Mutating a minibinder against a Nitrospirota YdcH family protein

Target, a YdcH family protein from Nitrospirota: MEREDRVIEMLRQKNWQFRHLEKLHGQLDQSLQEMTRRRVLTPQEEIQKKEFQKKKLAAKDEMTTMIRHFQMGEGADLKSARSNPPLSARGH

Starting minibinder, 89 residues: SVEIELSPEQLEALRRVFEQYAFPQKSSNVARALEILRRARRSGRITLDDDAMDVLFDISVEILVNSPGAAAAELEAFFRAAYEAARRQ

Here is the predicted structure of the unmutated complex.
Amino acid sequence: MEREDRVIEMLRQKNWQFRHLEKLHGQLDQSLQEMTRRRVLTPQEEIQKKEFQKKKLAAKDEMTTMIRHFQMGEGADLKSARSNPPLSARGH
Amino acid sequence: SVEIELSPEQLEALRRVFEQYAFPQKSSNVARALEILRRARRSGRITLDDDAMDVLFDISVEILVNSPGAAAAELEAFFRAAYEAARRQ
């Protein structure tokens, strides 16, 4: 198992925010795949598709940030690292 | 566990959303999470353990994906309060 895969599994088990982001990303991805199978979308469905794509990307970005911060903590002396990981700016 | 802060009006609106959309999902975790929300309506602070957070987020994802636009203001307030609480940890 690669180091990143171990980090992901640890976050999955210990971090409710990571589990939320992963579930949201997966459900949005499934909905986008279903929309892609349909060749014709209404204007409202096109707007929905763009919003789902944006939310899916934002969730992936935040998960990637969480993985990176966890990996940095593994490679650093924790007594020297005082930063809190930044959360996604979802409310911006 | 996490403590989230919502105004009394936001909490009541959120409680109604989760009760409406959780009703077809009868599990012990769903029932317990709704009871926590029901008890908390007197104050703007609720304390949720990880199981309750997971259940409420599962319901919110289902609403976002399967009923887009429904309860958007209520869910946004909940996500904001939850993420602010997580930053305090």
């Amino acid at each position: 198992m690669e180091r990143e895969d171990r980090v992901i599994e640890m976050l999955r088990q210990k971090n409710w925010q990571f589990r939320h982001l992963e579930k949201l990303h997966g459900q949005l991805d499934q909905s986008l795949q279903e929309m892609t199978r349909r060749r014709v979308l209404t204007p409202q469905e096109e707007i929905q598709k763009k919003e789902f794509q944006k939310k899916k990307l934002a969730a992936k970005d935040e998960m990637t940030t969480m993985i990176r911060h966890f990996q940095m903590g593994e490679g650093a002396d924790l007594k020297s690292a005082r930063s809190n990981p930044p959360l996604s700016a979802r409310g911006h | 566990s996490v403590e989230i802060e919502l105004s009394p009006e936001q909490l009541e609106a959120l409680r109604r959303v989760f009760e409406q959309y959780a009703f077809p999902q009868k599990s012990s975790n769903v029932a317990r999470a709704l009871e926590i929300l029901r008890r908390a309506r007197r104050s703007g602070r609720i304390t949720l353990d990880d199981d309750a957070m997971d259940v409420l987020f599962d319901i919110s994802v289902e609403i976002l994906v399967n009923s887009p636009g429904a309860a958007a203001a209520e869910l946004e307030a909940f996500f904001r309060a939850a993420y602010e609480a997580a930053r305090r940890q």

The site was a helical surface of the target, met by binder helices 3 and 4. At one end, binder M53, F57, A82, Y83 and A86 gathered around target W16, with F57 also against target H20. Binder D54 and D58 formed salt bridges with target R19 and K23, respectively. Farther along, binder V61 lay against target L24 and Q27, V65 against Q27, and P68 against Q48.

All structures and effects described here came from computational prediction, and binding was never measured.

Round 1 introduced S67G and F79W, which together were predicted to boost binding. On binder helix 4, F79 had made no stable contact, whereas the larger tryptophan reached target H20. Loop position 67 stayed off the target. The binder settled differently, gaining contacts that included V65 with target L28 and losing those of F57 with target W16 and P68 with target Q48. The new ring contact was a plausible source of the gain, though a more flexible loop may have contributed. This variant became the parent sequence.

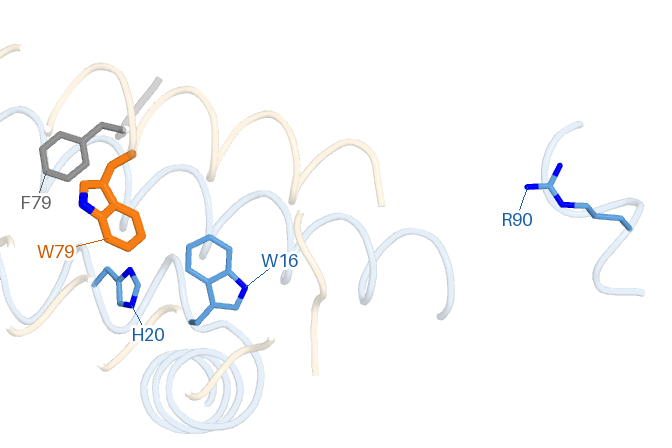
F79W with target W16, H20 and R90, showing the old side chain in gray, the new one in orange and target residues in blue. These views use one predicted model apiece and draw its polar contacts as dashes; a bond that most other predictions lack is treated as absent in the text.

Round 2 tried I4V, P24L and N29D, and the predicted effect was negative. None of these binder positions engaged the target before or after. The binder nevertheless moved: L64 met target K55, but V65 left target Q27 and L28, and D50 left target W16. Direct contacts did not explain the movement, which may have come through the binder's own fold. The mutations were dropped.

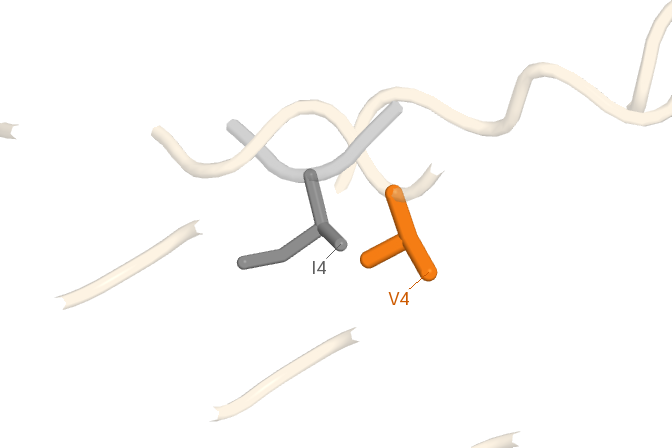
I4V, with the old binder laid onto the new pose and no target residue near enough to draw.

In round 3, F57Y and A86L were expected to reduce affinity sharply. Binder F57 had rested against target H20 and K23, and A86 against target W16, but the variant could not be placed reliably on the target. Both mutations enlarged side chains already at the interface, so crowding at either was possible. Neither was kept.

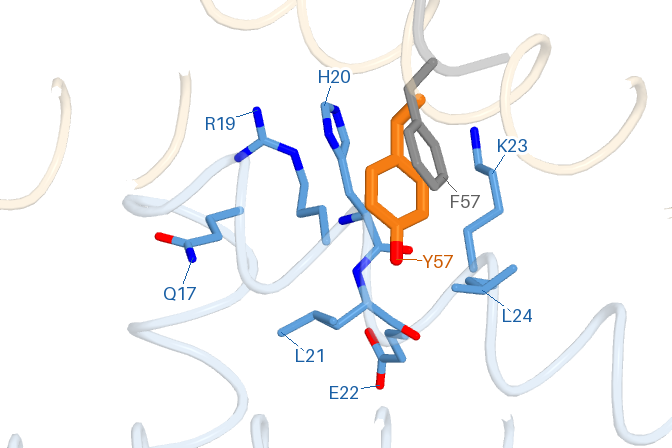
F57Y laid onto the parent's pose, among target residues including R19, H20, K23 and L24.

Round 4 combined F23R, L64Y and Y83F and was predicted to be strongly beneficial. Binder L64 had lacked a lasting contact, while tyrosine reached target L28, F52 and K55, whose hydrocarbon surfaces suit an aromatic ring. At binder position 83, removing the hydroxyl cost a hydrogen bond to target H20, but the ring kept target W16 and Q17 and now nestled against H20 and L21 too. Binder loop position 23 remained uninvolved. In the adjusted pose, binder F57 traded target K23 for W16, V61 picked up target K23, and W79 reached target L24. Better nonpolar packing at both ends of the site probably helped, although no mutation was isolated. All three entered the parent sequence.

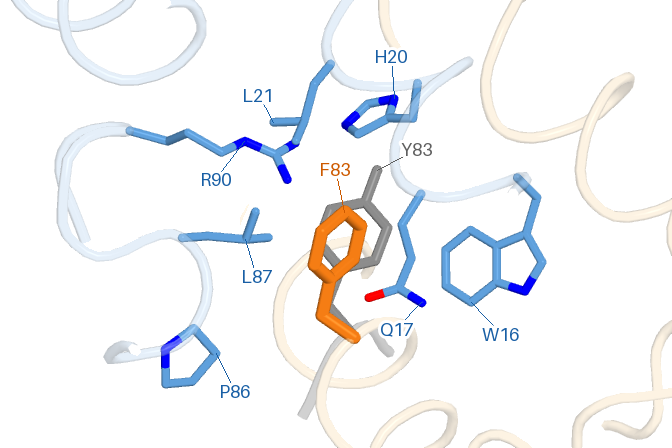
Y83F with target W16, Q17, H20 and L21, the old binder laid onto the new pose.

Round 5 made D54N and F83I, a pair predicted to diminish binding greatly. No dependable complex emerged. Asparagine removed the charge that binder D54 had offered target R19, and the branched isoleucine probably could not cover target W16, Q17, H20 and L21 as the flat ring had. The parent sequence stood.

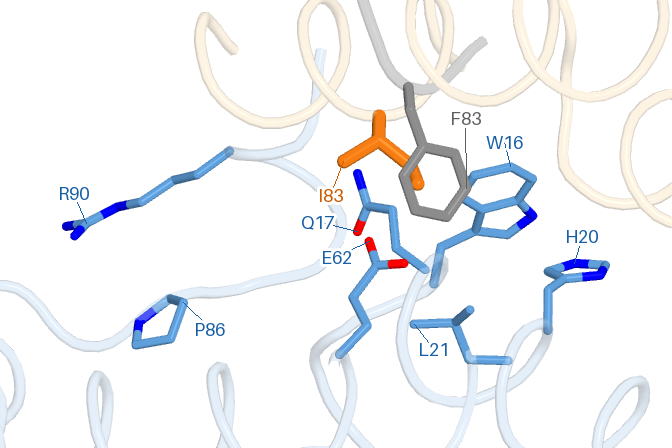
F83I beside target W16, Q17, H20 and L21.

Round 6 paired D50E with D54N and was predicted to be deleterious. Binder D50 had only grazed the target, and the longer glutamate took over the salt bridge to target R19, while N54 hydrogen-bonded to target H20. Binder V61 lost target K23. The relocated charge seemed an imperfect substitute, and the pair was discarded. Because a defined complex survived with D54N here, F83I looked the likelier cause of the collapse in round 5, unless D50E had compensated.

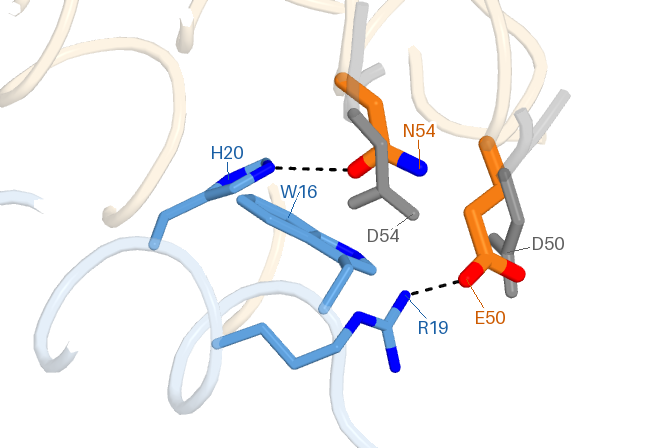
D54N and D50E with target W16, R19 and H20.

For D54Q and F57Y in round 7, the predicted effect was strongly negative. Binder D54 had paired with target R19, and F57 had touched target W16 and H20; the variant had no trustworthy placement and was set aside. Tyrosine at 57 had now accompanied two such results, suggesting that its hydroxyl fitted poorly, though the lost charge could also have mattered here.

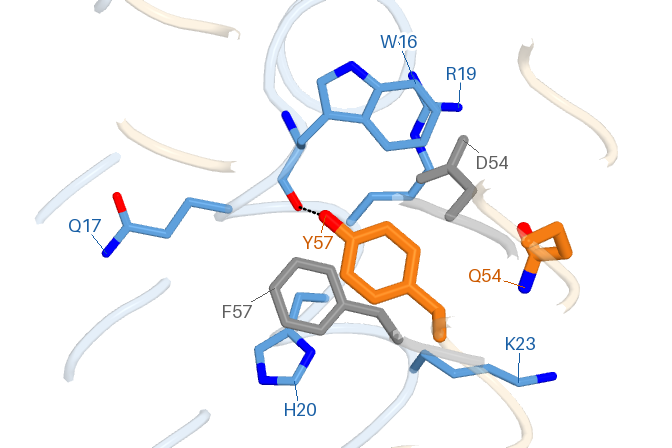
F57Y and D54Q near target W16, R19, H20 and K23.

Round 8 brought in V61F and W79T, which were expected to reduce affinity severely. Binder V61 had fitted against target K23, L24 and Q27, and W79 against target H20 and L24. The binding mode became uncertain. Phenylalanine may have overfilled the valine's space, or threonine may have left a gap where the indole had been. Both were dropped.

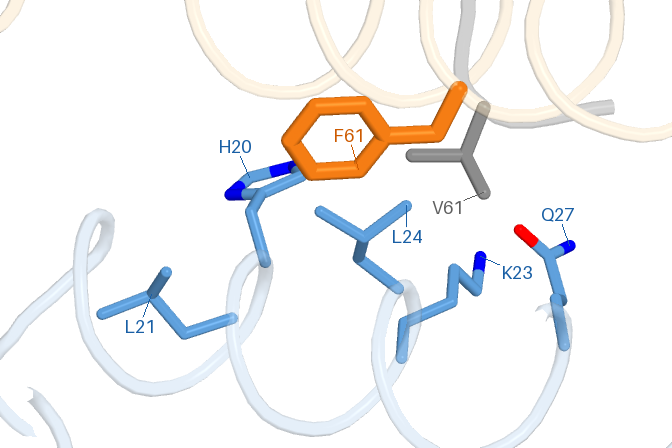
V61F facing target H20, K23, L24 and Q27.

Round 9 tested F57L, E76Y and R87M, and the set was predicted to be highly deleterious. In the parent sequence, F57 touched target W16 and H20, E76 formed a salt bridge with target K55, and R87 leaned on target P86. The variant gave no reliable structure of the complex, so the loss of a ring could not be separated from the loss of either charge. It was not retained.

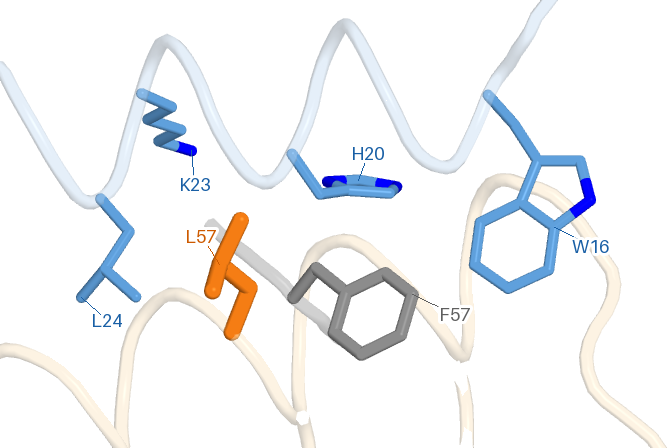
F57L with target W16, H20, K23 and L24.

In round 10, M53E, V61A and F83Y were predicted to diminish binding drastically. The binder found no well-defined position. Glutamate put a charge where methionine had covered target W16, alanine offered less surface to target K23, L24 and Q27, and tyrosine restored the hydroxyl near target H20. Since Y83 had allowed a complex earlier, suspicion fell more on the other two. The parent sequence was unchanged.

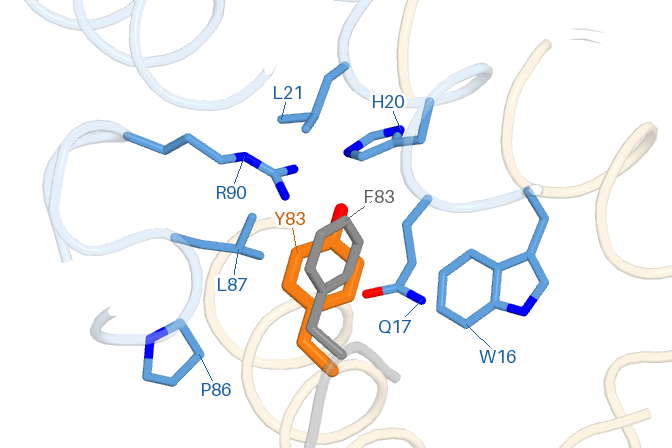
F83Y laid onto the parent's pose, with target W16, Q17, H20 and L21.

Round 11 introduced M53F, D58L and R80Y, with a large negative predicted effect. Binder M53 had contacted target W16, D58 had paired with target K23, and R80 had had no regular partner. No credible pose remained to inspect. Losing the salt bridge and putting a rigid ring beside target W16 were both reasonable explanations, and the set was rejected.

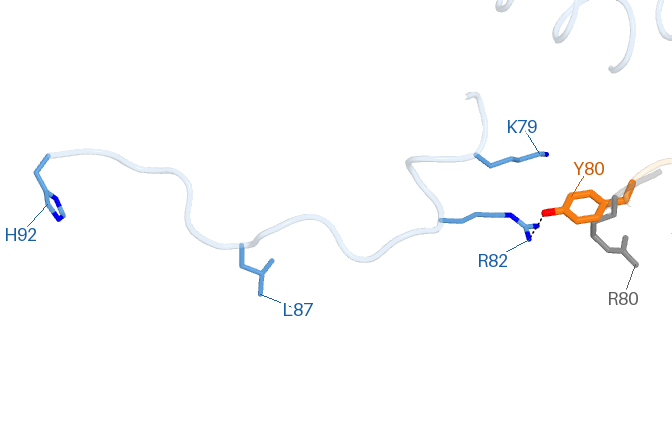
R80Y with target K79, R82, L87 and H92.

Round 12 made M53A, Y64T and E84D, which were expected to reduce affinity substantially. Binder A53 still touched target W16, and position 84 stayed clear of the target. Where Y64 had covered target L28, F52 and K55, threonine only brushed L24, F52 and K55. Binder W79 also lost target L24 and A82 lost target W16, while R87 gained a salt bridge to target E62. The missing ring at 64 was the most visible candidate for the decline, and none of the mutations was carried forward.

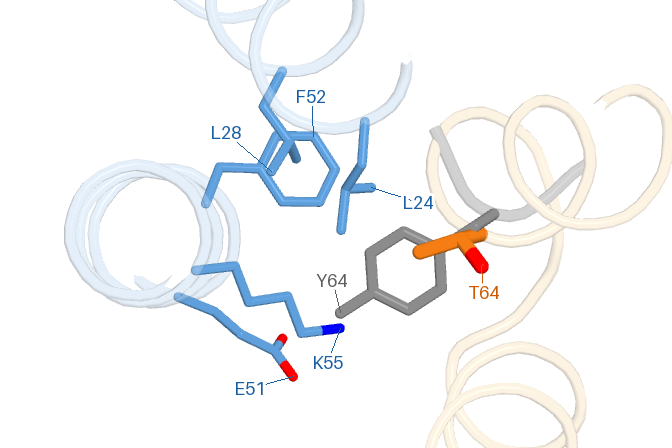
Y64T opposite target L24, L28, F52 and K55.

In round 13, the predicted effect of M53I and E76M was heavily negative. The complex could not be modelled with confidence. Methionine could not replace the salt bridge from binder E76 to target K55, and isoleucine at 53 may have adapted to target W16 less readily than the flexible original. The parent sequence was kept.

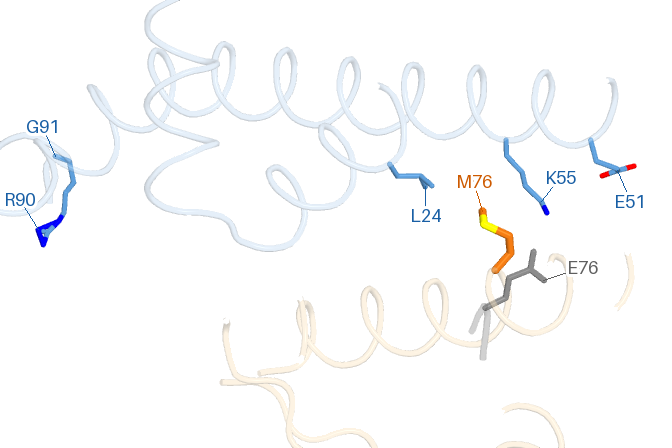
E76M near target L24, E51 and K55.

Round 14 tried Y64F and R87L, which were predicted to diminish binding. Phenylalanine at binder position 64 kept target K55 but lost L28 and F52, and leucine at 87 gave up the arginine's contact with target P86. The tyrosine hydroxyl may have helped orient the ring, although the loss at 87 could equally have contributed. Both mutations were left out.

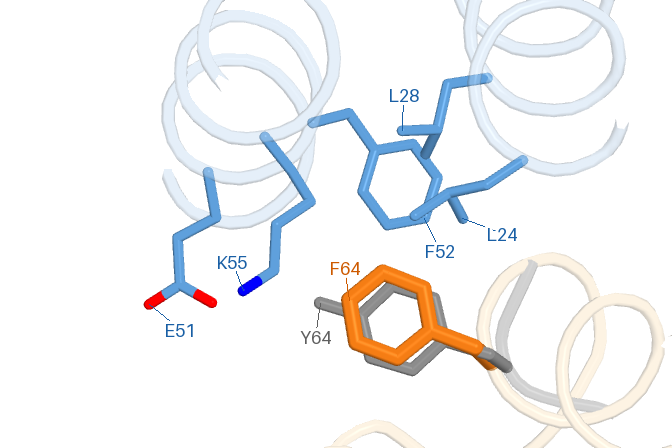
Y64F with target L24, L28, F52 and K55.

Round 15 combined V65A and A82L and was predicted to be markedly deleterious. Binder V65 had sat against target Q27 and L28, whereas alanine only skimmed Q27, S31 and F52. Leucine at 82 still met target W16, but the binder was displaced. Among other changes, D54 exchanged its salt bridge with target R19 for a hydrogen bond to H20, F57 left target W16, and the G67 backbone hydrogen-bonded to target Q48. More bulk at one end and less at the other may have tilted the binder. The variant was discarded.

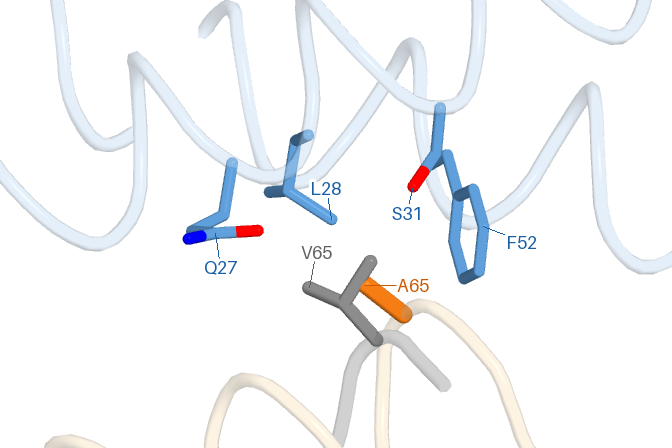
V65A beside target Q27, L28, S31 and F52.

In round 16, Y64R and E76R were expected to reduce affinity greatly. Binder Y64 had lain across target L28, F52 and K55, and E76 had balanced the charge of that same lysine. No reliable arrangement was found for the variant. Repulsion between the new arginines and target K55 was a likely reason, along with the lost aromatic surface. Neither was adopted.

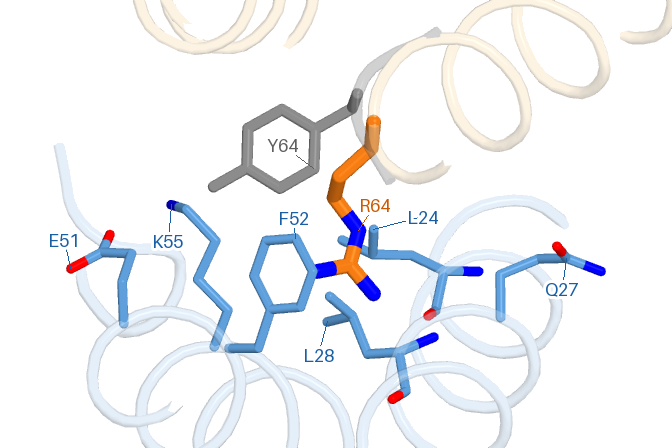
Y64R laid onto the parent's pose, with target L28, E51, F52 and K55.

Round 17 introduced V65T and A82W, and the predicted effect was strongly negative. Threonine preserved the valine's contacts with target Q27 and L28. Tryptophan at 82 kept target W16 and added both packing and a hydrogen bond with H20. However, the binder repositioned, and although D54 and D58 gained contacts, F57 lost target W16, V61 lost target K23 and W79 lost target H20. As in round 15, a larger residue at 82 appeared to disturb its neighbors, though position 65 changed both times. The parent sequence stood.

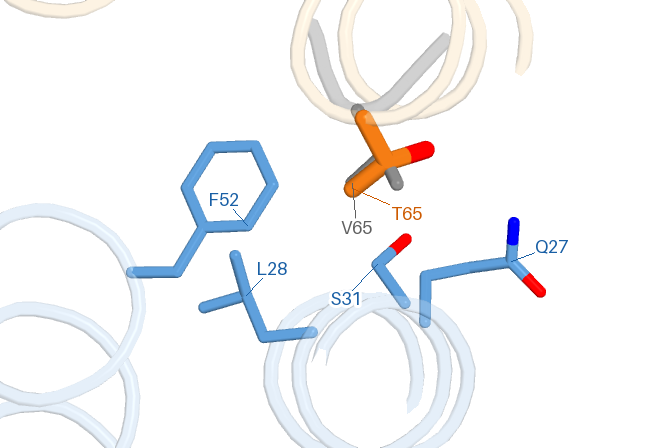
V65T with target Q27, L28, S31 and F52.

Round 18 made F57N and E62D, which were expected to enhance affinity. Binder F57 had touched target W16 and H20; asparagine instead hydrogen-bonded to H20 and lay against H20 and K23. Binder W79 moved its contact from target L24 to W16, and Y64 picked up target L24. Binder position 62 had no persistent contact in either form. A compact amide may have suited the histidine while letting W79 cover the vacated surface, though a contribution from E62D could not be excluded. Both joined the parent sequence.

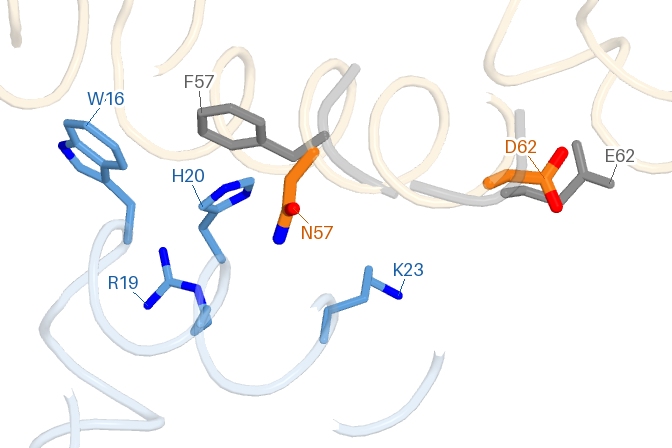
F57N and E62D with target W16, R19, H20 and K23.

Round 19 tested L75D and E76A, a pair predicted to be severely deleterious. Binder L75 had lightly touched target L87. Binder E76 had contacted that leucine and bridged to target K55, despite the like charge of target E51 nearby. The variant had no convincing pose and was dropped. Alanine removed the salt bridge, and aspartate in place of leucine may have destabilized helix 4.

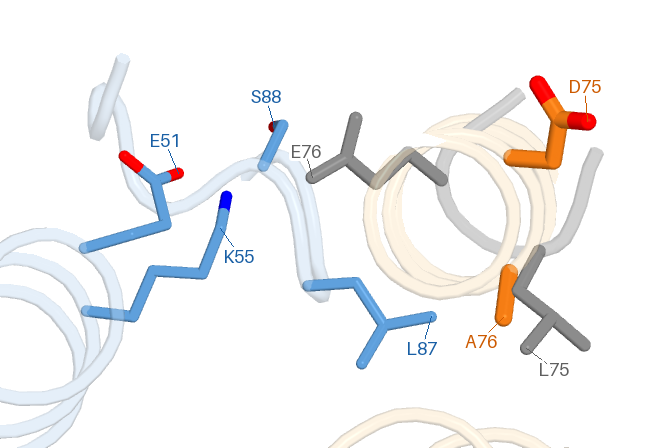
E76A and L75D laid onto the parent's pose, with target E51, K55, L87 and S88.

The best design was the one from round 18, carrying F23R, F57N, E62D, L64Y, S67G, F79W and Y83F. It was predicted to bind far better than the starting design, and its interface was modelled with confidence.

Final sequence: SVEIELSPEQLEALRRVFEQYARPQKSSNVARALEILRRARRSGRITLDDDAMDVLNDISVDIYVNGPGAAAAELEAFWRAAFEAARRQ

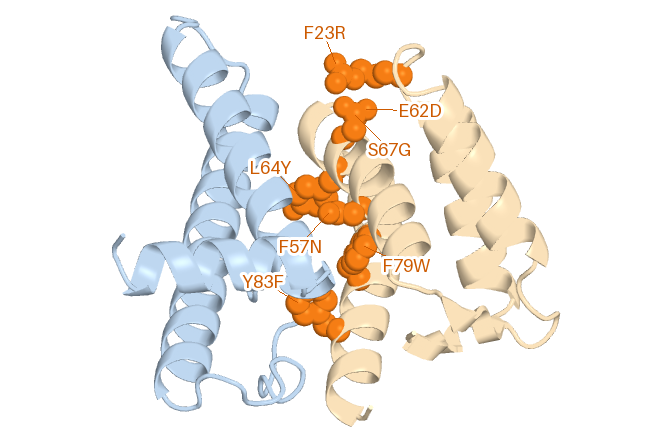
The whole final complex, with the target in pale blue, the binder in pale orange and side chains that differ from the start as orange spheres.

Against this target, the predictions favored aromatic side chains spread along the site: tryptophan at binder position 79 against target W16 and H20, phenylalanine at 83 against target W16, Q17, H20 and L21, and tyrosine at 64 against target L24, L28, F52 and K55. These rings also met the target loop from P85 to L87. The best design supported them with binder M53, A82 and A86 around target W16, and valines at 61 and 65 along the target stretch from K23 to L28. Its polar contacts came from a small hydrogen-bonding asparagine at 57 facing target H20, and from acids opposite the target's basic residues: 50 and 54 for R19, 58 for K23, and 76 for K55.

The predictions disfavored variants that removed the acids at binder positions 54, 58 or 76, replaced the rings at 64, 79 or 83 with nonaromatic side chains, or enlarged the alanines at 82 or 86. They also disfavored those with tyrosine or leucine at 57, phenylalanine at 64, the tested replacements of M53, V61 and V65, or positive charges facing target K55. Because every round changed more than one residue, these preferences for individual positions remained inferences.